# Design review: a minibinder for a cytidylate kinase-like protein

The starting design is a 63-residue minibinder set against a cytidylate kinase-like family protein from Lachnospiraceae.

Target (possibly one domain of the protein): MYDYIAIERTYGSGGHKIAEQLAKRLNYRLYDRSVVVETCKRMGLDYDVVSGMDEQNPVKTFFNAPGDNPSMEEKIYNTQVSIIKEAAEQPGCIFVGRGASEILKDKKILKVFITARDSYRRDRAKNVEKIEEAKIDETMKKFDKKREKFFSTHVNGGKWGSIEYFDLIIDSSEISEDGAVAMLEALAKA

Starting binder: DESDIYFELPDGTKMSLEELFDLFDGGDVSAYSKEQLRAIADIGFALGFDDDPAMARILRAID

The two are predicted to dock like this:
């Protein structure tokens, strides 16, 4: 029985869609966009508390674009660590990205890496994501590089997509998205 | 409202969290300059909102 599931994925593998379908089948909470919303709220609230301004006229000018300030990116990550740990005080959570498997390493958490063959990912990028053909390879590379860098930065001793770190590596081009959901559902309930 | 959560783009333009999600949910990318969209993409990646279809649409428009 796994009360917690962490999903990492390559671009165009259908990993996010698999996570959404799995959450519905297990009646688990899916943590992706909600982590972003809560991050912004907390960083805004932290600003208000630090500034000492009362509720009558607070200004929540929070930050410049995060890519221009690496220390801001670290503050965002630390806030998300707190959010993920608080979410995991209750069972029934699926986390997509953000190194949740490292954050929750003290829990029994299923570590899943979802990928697919390049031809499948290109086809999905073109026909599902509607990416211009000339931009597909650049897009796949940019997402994968960003995700791999984030993982290597925050997951100590883990390599993105490595069998030595992940409990399960799924090739969605071979077993289908529905097959992946069915297998993960069965494993989580076991 | 005094409690707005927003991002300041490189040109000084302010973008609310609500506007950010609206743009990612299919909003009009042509309403933003390429410089603004680069910053918006950086914000999305930094926050961990890198939903494949939403972010890819933003990245396409930067070109």
């Amino acid at each position: 029985m796994y009360d917690y599931i962490a999903i990492e994925r390559t671009y165009g593998s259908g990993g996010h869609k698999i996570a959404e379908q799995l959450a519905k089948r297990l009646n688990y909470r899916l943590y992706d966009r909600s982590v972003v919303v809560e991050t912004c709220k907390r960083m805004g609230l932290d600003y208000d508390v630090v500034s000492g301004m009362d509720e009558q006229n607070p200004v929540k000018t929070f930050f410049n674009a995060p890519g221009d300030n690496p220390s801001m990116e670290e503050k965002i990550y630390n806030t998300q660590v707190s959010i993920i740990k608080e979410a995991a005080e209750q069972p029934g959570c699926i986390f997509v990205g953000r190194g949740a498997s490292e954050i929750l390493k003290d829990k029994k958490i299923l570590k899943v890496f979802i990928t697919a063959r390049d031809s499948y990912r290109r086809d999905r990028a073109k026909n599902v994501e509607k990416i211009e053909e000339a931009k597909i390879d650049e897009t796949m590379k940019k997402f994968d590089k960003k995700r791999e860098k984030f993982f290597s930065t925050h997951v100590n001793g883990g390599k993105w997509g490595s069998i030595e770190y992940f409990d399960l590596i799924i090739d969605s081009s071979e077993i289908s998205e529905d097959g992946a959901v069915a297998m993960l559902e069965a494993l989580a309930k076991a | 409202d005094e409690s707005d959560i927003y991002f300041e783009l490189p040109d000084g333009t302010k973008m609310s969290l609500e506007e950010l999600f609206d743009l990612f949910d299919g909003g009009d990318v042509s309403a933003y300059s390429k410089e603004q969209l680069r910053a918006i993409a950086d914000i999305g990646f930094a926050l961990g909102f890198d939903d494949d279809p939403a972010m890819a649409r933003i990245l396409r428009a930067i070109d």

The binder's Ile5, Phe7, Leu17, Phe21 and Leu47 cover the target helix bearing Val36, Val37 and Cys40. Its loop residues Asp50 and Asp52 pair with target Arg147, and Asp50 also with Arg9. Its second and third helices meet the target around Phe143.

All structures and binding effects here are computed and would need experimental confirmation. Each mutant is built on and compared with the template, the best design so far.

## 1. E8I

Binder Glu8, in the first strand, grazes target Thr61, Phe63 and Asn64. E8I is predicted to yield a tighter binder and joins the template. Ile8 only brushes Phe63, so contacts explain little, though isoleucine's preference for strands may help.

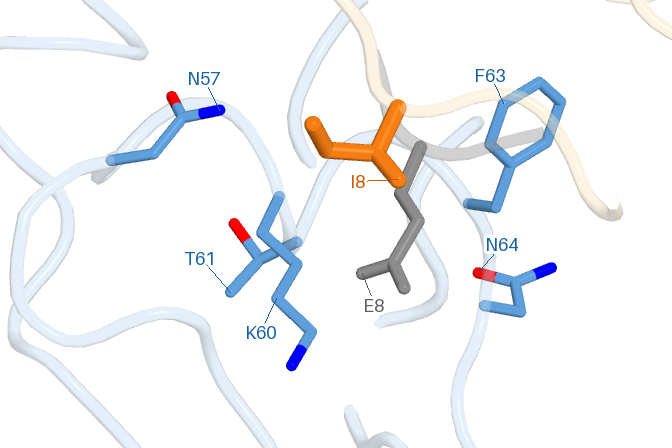
E8I near target Thr61, Phe63 and Asn64, with the old side chain gray, the new one orange and target residues blue. Each close-up shows one of several predicted models, with close polar atoms joined by dashes; the text follows the consensus of the predictions, so the two can differ.

## 2. F45W+P53S+R60N

Binder Phe45, in the second helix, rests against target Phe143 and Lys146, its backbone bonded to Arg98. In the third helix, Pro53 meets target Glu129, and Arg60 skims Ile131 and Glu132.

The mutant is predicted to bind more strongly, and all three substitutions are kept. In a shifted pose, Trp45 offers a broader ring to Phe143 and Lys146 but loses the Arg98 bond. Ser53 makes a backbone hydrogen bond with Glu129, and Asn60 bonds to Lys135 and Thr139. Any of these could contribute.

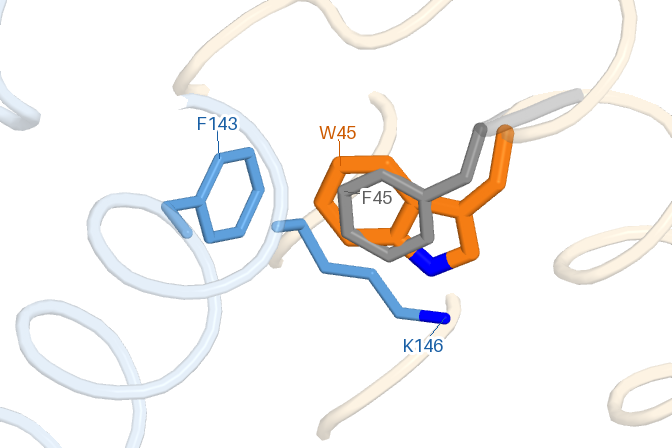
F45W beside target Phe143 and Lys146.

## 3. F7G+F21L+A56V

Binder Phe7 lightly touches target Cys40, Val49 and Phe62. Phe21, in the first helix, covers target Arg33, Val36 and Val37, while Ala56, in the third, sits against Tyr11, Ile131 and Phe143.

Here the substitutions lower predicted binding and are dropped. The pose moves: Gly7 merely skirts the target's 60–63 stretch, Leu21 keeps only Val37, and Val56 loses Tyr11. Removing two aromatic rings plausibly thins the hydrophobic contact, though no substitution is isolated.

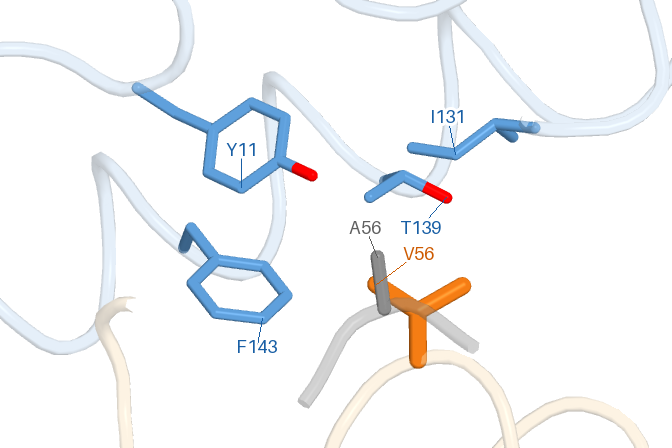
A56V among target Tyr11, Ile131, Thr139 and Phe143.

## 4. Y6L+L59T+D63N

Binder Tyr6, in the first strand, has no stable target contact. Leu59, in the third helix, leans on target Lys142 and Phe143, and the terminal Asp63 lies near the like-charged target Glu138.

Predicted affinity is roughly preserved, and the template stands. With the pose shifted, Leu6 remains out of contact, Thr59 hardly reaches its partners, and Asn63 grazes Lys135 and Glu138. The effects may be small or may cancel.

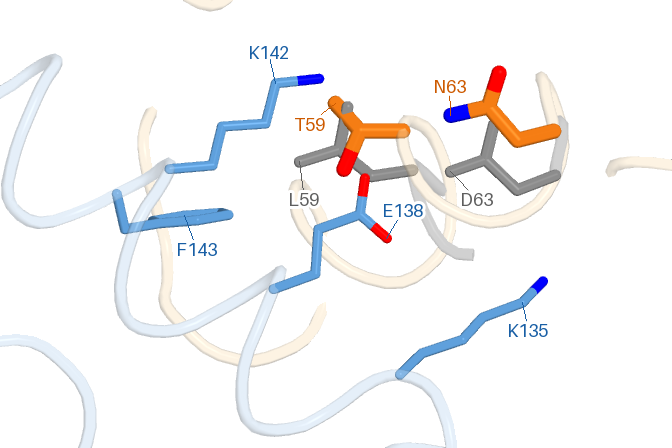
L59T and D63N near target Lys135, Glu138, Lys142 and Phe143.

## 5. D63N

Binder Asp63, close to target Glu138, now changes alone. The mutant is likely to bind about as well as the template and is not adopted. Asn63 brushes Lys135 as the pose adjusts. Any repulsion at this chain end appears to cost little.

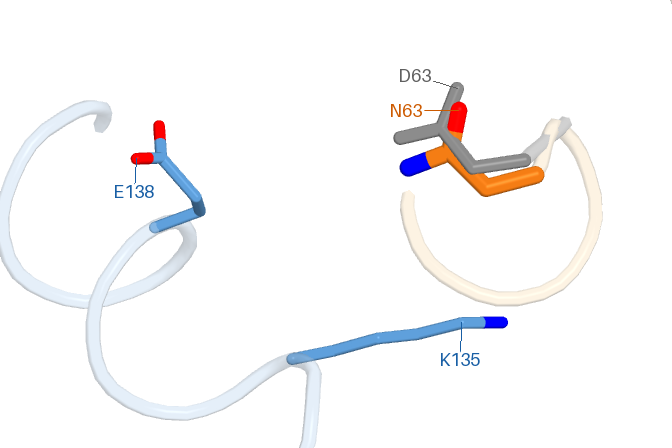
D63N near target Lys135 and Glu138.

## 6. D11M+D52N+N60E

Binder Asp11 lies in a loop without steady target contact. Asp52 forms a salt bridge with target Arg147, bonds to Tyr11 and Gly12, and lies against Glu129. Asn60 bonds to target Lys135 and Thr139.

The target is predicted to associate less readily with this mutant, which is set aside. The pose changes, and neither Met11 nor Asn52 holds a contact, although binder Asp51 picks up target Arg9 and Arg147. Glu60 loses Thr139 and approaches the like-charged Glu132. Losing the Asp52 network is a plausible cause, but Glu60 may share the blame.

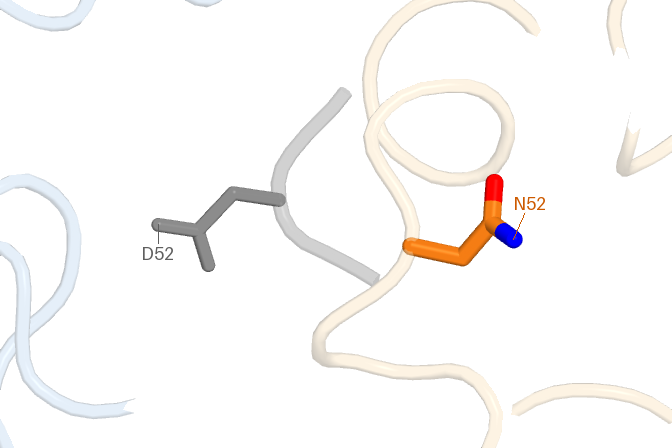
D52N with the old binder laid onto the new pose, where no target residue is close enough to be drawn.

## 7. Y6L+K14E+L59T

Binder Tyr6 and Lys14, in the first and second strands, make no lasting target contact. Leu59 rests on target Lys142 and Phe143.

Together the substitutions yield a tighter predicted binder, the new template. In a shifted pose, Leu6 skims target Lys60, Thr61 and Phe62, Glu14 stays out of contact, and Thr59 touches its partners only lightly. Binder Ser53 adds a bond to the target Glu129 backbone. Comparison with mutant 4 hints at K14E, perhaps through overall charge, but it is never tested alone and the contacts offer no clear explanation.

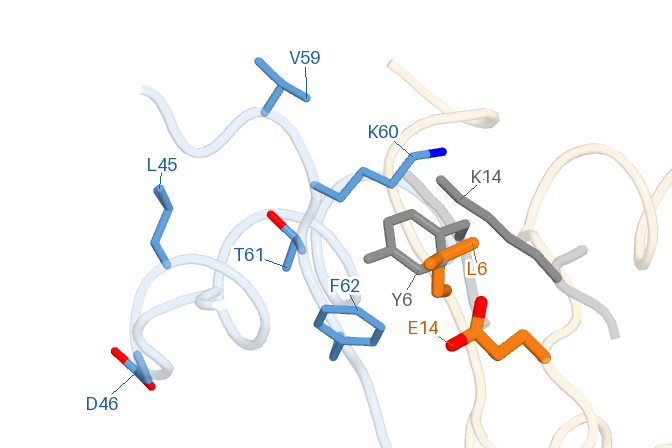
Y6L and K14E with target Leu45, Asp46 and Val59 through Phe62.

## 8. D50N

Binder Asp50 forms salt bridges with target Arg9 and Arg147, plus a backbone bond with the latter. The D50N mutant is predicted to bind less strongly and is discarded. Asn50 keeps hydrogen bonds to both arginines but cannot form salt bridges. Since its shape is nearly the same, the missing charge is the likely cause.

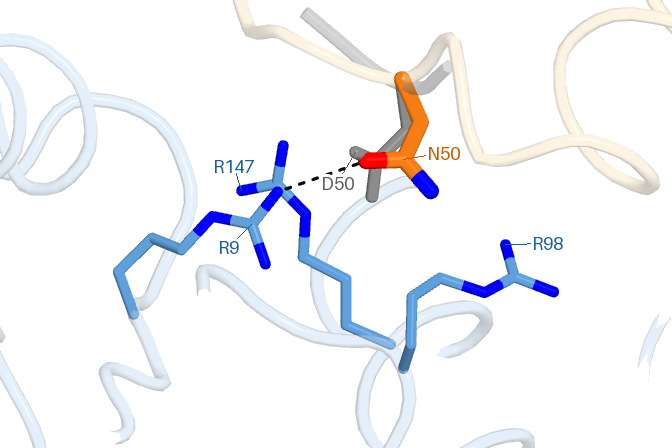
D50N among target Arg9, Arg98 and Arg147.

## 9. M15I+F49I+A54S

Binder Met15, in the second strand, and Ala54, in the third helix, have no steady target partners. Loop residue Phe49 lies against target Arg33.

Here the substitutions reduce predicted binding, leaving the template unchanged. Ile15 makes no contact, Ser54 grazes Arg33, and Ile49 turns to Val36. An aromatic face may suit arginine better than a branched chain does, but the other substitutions could also matter.

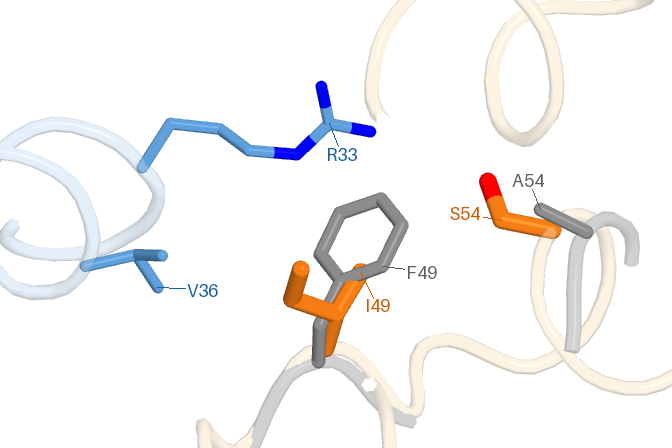
F49I and A54S near target Arg33 and Val36.

## 10. F24L

Binder Phe24, in the first helix, has no persistent target contact. With F24L, predicted affinity slips, so phenylalanine stays. Leu24 brushes target Arg33, while binder Phe49 loses Arg33 and Leu47 loses target Thr39. The ring probably supports these interface residues from within the binder.

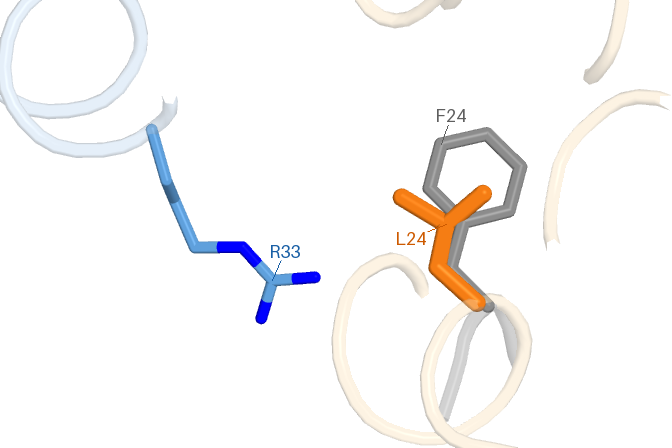
F24L near target Arg33.

## 11. D50Q

Binder Asp50 bridges target Arg9 and Arg147. The D50Q mutant is likely to bind far less avidly and is rejected. Gln50 bonds to Arg9 and presses against Val96 but loses Arg147, and binder Asp52 loses its bond with target Tyr11. Extra length on top of lost charge may explain why it fares worse than asparagine.

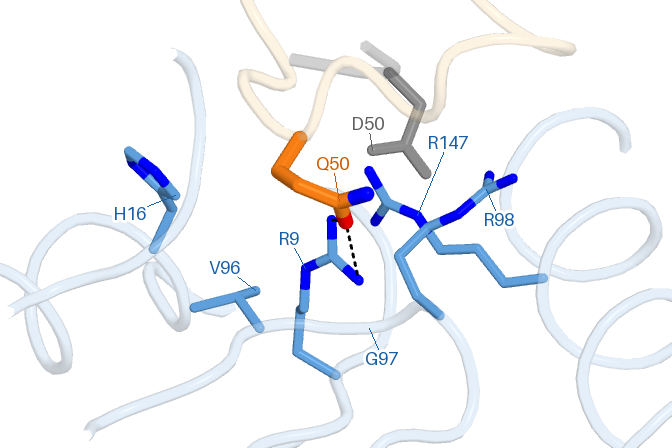
D50Q among target Arg9, Val96, Arg98 and Arg147.

## 12. N60K

Binder Asn60 hydrogen-bonds with target Lys135 and Thr139. The target is predicted to associate less readily with the N60K mutant, so asparagine remains. Lys60 gives up both partners and reaches the target Lys130 backbone instead. A short, neutral amide seems to fit here better than a long, charged chain.

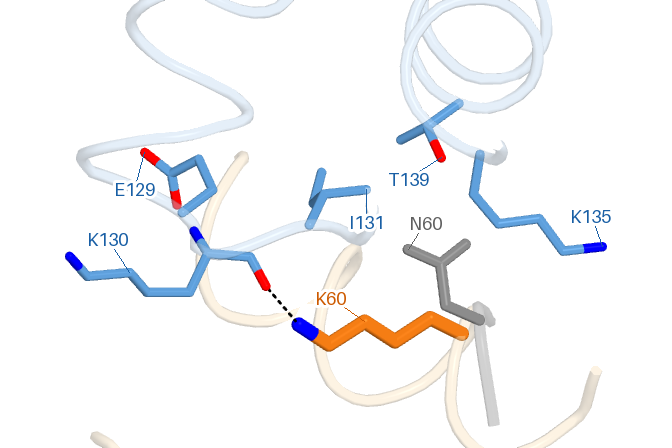
N60K near target Lys130, Lys135 and Thr139.

## 13. E2I+F24L+D63N

Binder Glu2, near the N-terminus, skims target Val37. Phe24 has no steady contact, and Asp63 sits near target Glu138.

The combination yields a looser predicted binder and is not kept. Ile2 settles against Val37, Leu24 grazes Arg33, and Asn63 grazes Lys135 and Glu138. Binder Leu47 again loses target Thr39. F24L, unfavorable alone, is the likeliest cause, and the added hydrophobic contact does not rescue it.

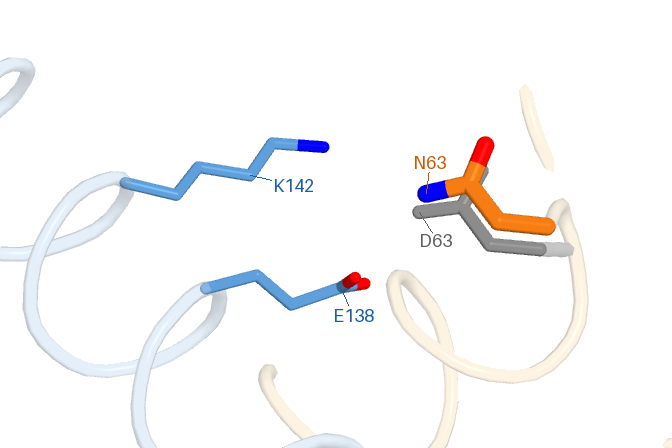
D63N near target Glu138 and Lys142.

## 14. D51I

Binder Asp51, between the two arginine-binding aspartates, lies near the like-charged target Glu129. The D51I mutant is predicted to bind far less strongly and is dropped. Ile51 meets target His16, but binder Asp50 and Asp52 lose their backbone bonds with target Arg147 and Tyr11, respectively. A branched hydrophobic residue may distort the loop and dilute its negative charge, outweighing any relief from repulsion.

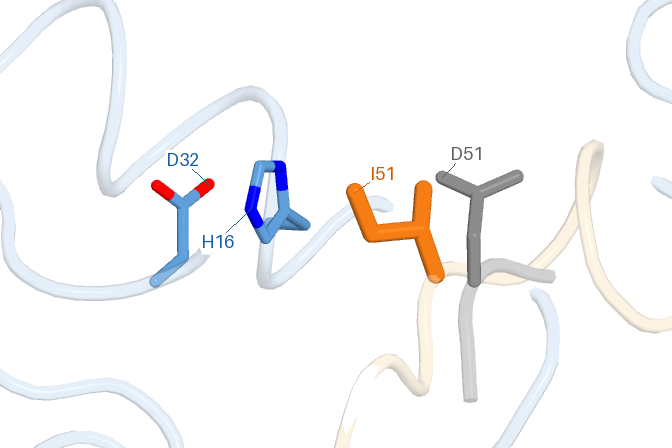
D51I near target His16 and Asp32.

## 15. E14D+A46R+D50E

Binder Glu14 has no stable target contact. Ala46, in the second helix, bonds through its backbone to target Arg98, and Asp50 pairs with Arg9 and Arg147.

Here the substitutions sharply lower predicted binding, and none is kept. Asp14 stays out of contact, Arg46 trades the Arg98 bond for a salt bridge with target Glu73, and Glu50 pairs with all three arginines. Backbone bonds with Arg147 and Tyr11 disappear. The longer side chains may displace the loop despite the added salt bridges, though neither is tested alone.

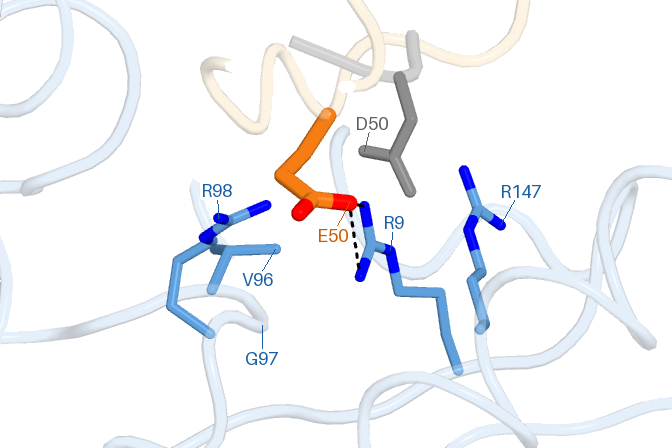
D50E among target Arg9, Val96, Arg98 and Arg147.

## The final design and what the target asks for

The best design is mutant 7, carrying Y6L+E8I+K14E+F45W+P53S+L59T+R60N. It is predicted to bind far better than the start, with a confidently modelled interface.

Final binder: DESDILFILPDGTEMSLEELFDLFDGGDVSAYSKEQLRAIADIGWALGFDDDSAMARITNAID

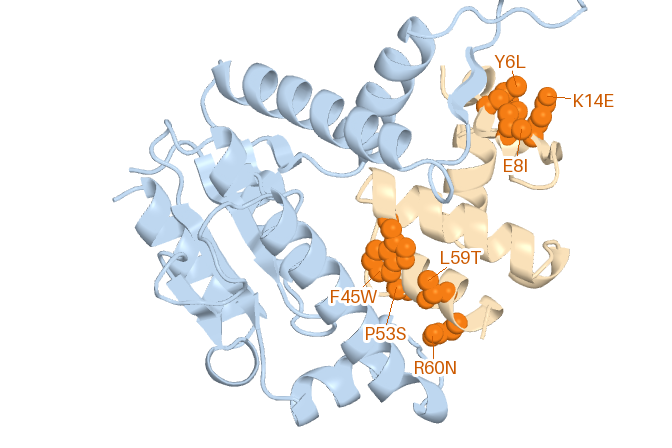
The whole final complex, with the target pale blue, the binder pale orange and side chains that differ from the start as orange spheres.

The predictions favor an acidic binder loop facing target Arg9 and Arg147. The clearest preferences are for aspartate at binder positions 50 and 51, with weaker evidence at 52.

The modelled interface also relies on hydrophobic cover. Binder Ile5, Phe7, Leu17, Phe21 and Leu47 shield the target surface around Val36 and Cys40, while Trp45, Met55 and Ala56 surround target Phe143. Binder Phe49 and Asp25 engage target Arg33, with Phe24 apparently supporting the former. Short polar residues at binder positions 53 and 60 supply hydrogen bonds to target Glu129, Lys135 and Thr139.

The predictions argue against neutralizing or lengthening the loop aspartates, trimming the aromatic rings at the interface or at position 24, and placing a long, charged residue at position 60. Removing a like-charge pair or adding a salt bridge does not reliably improve predicted binding, and the loop's backbone bonds appear worth protecting.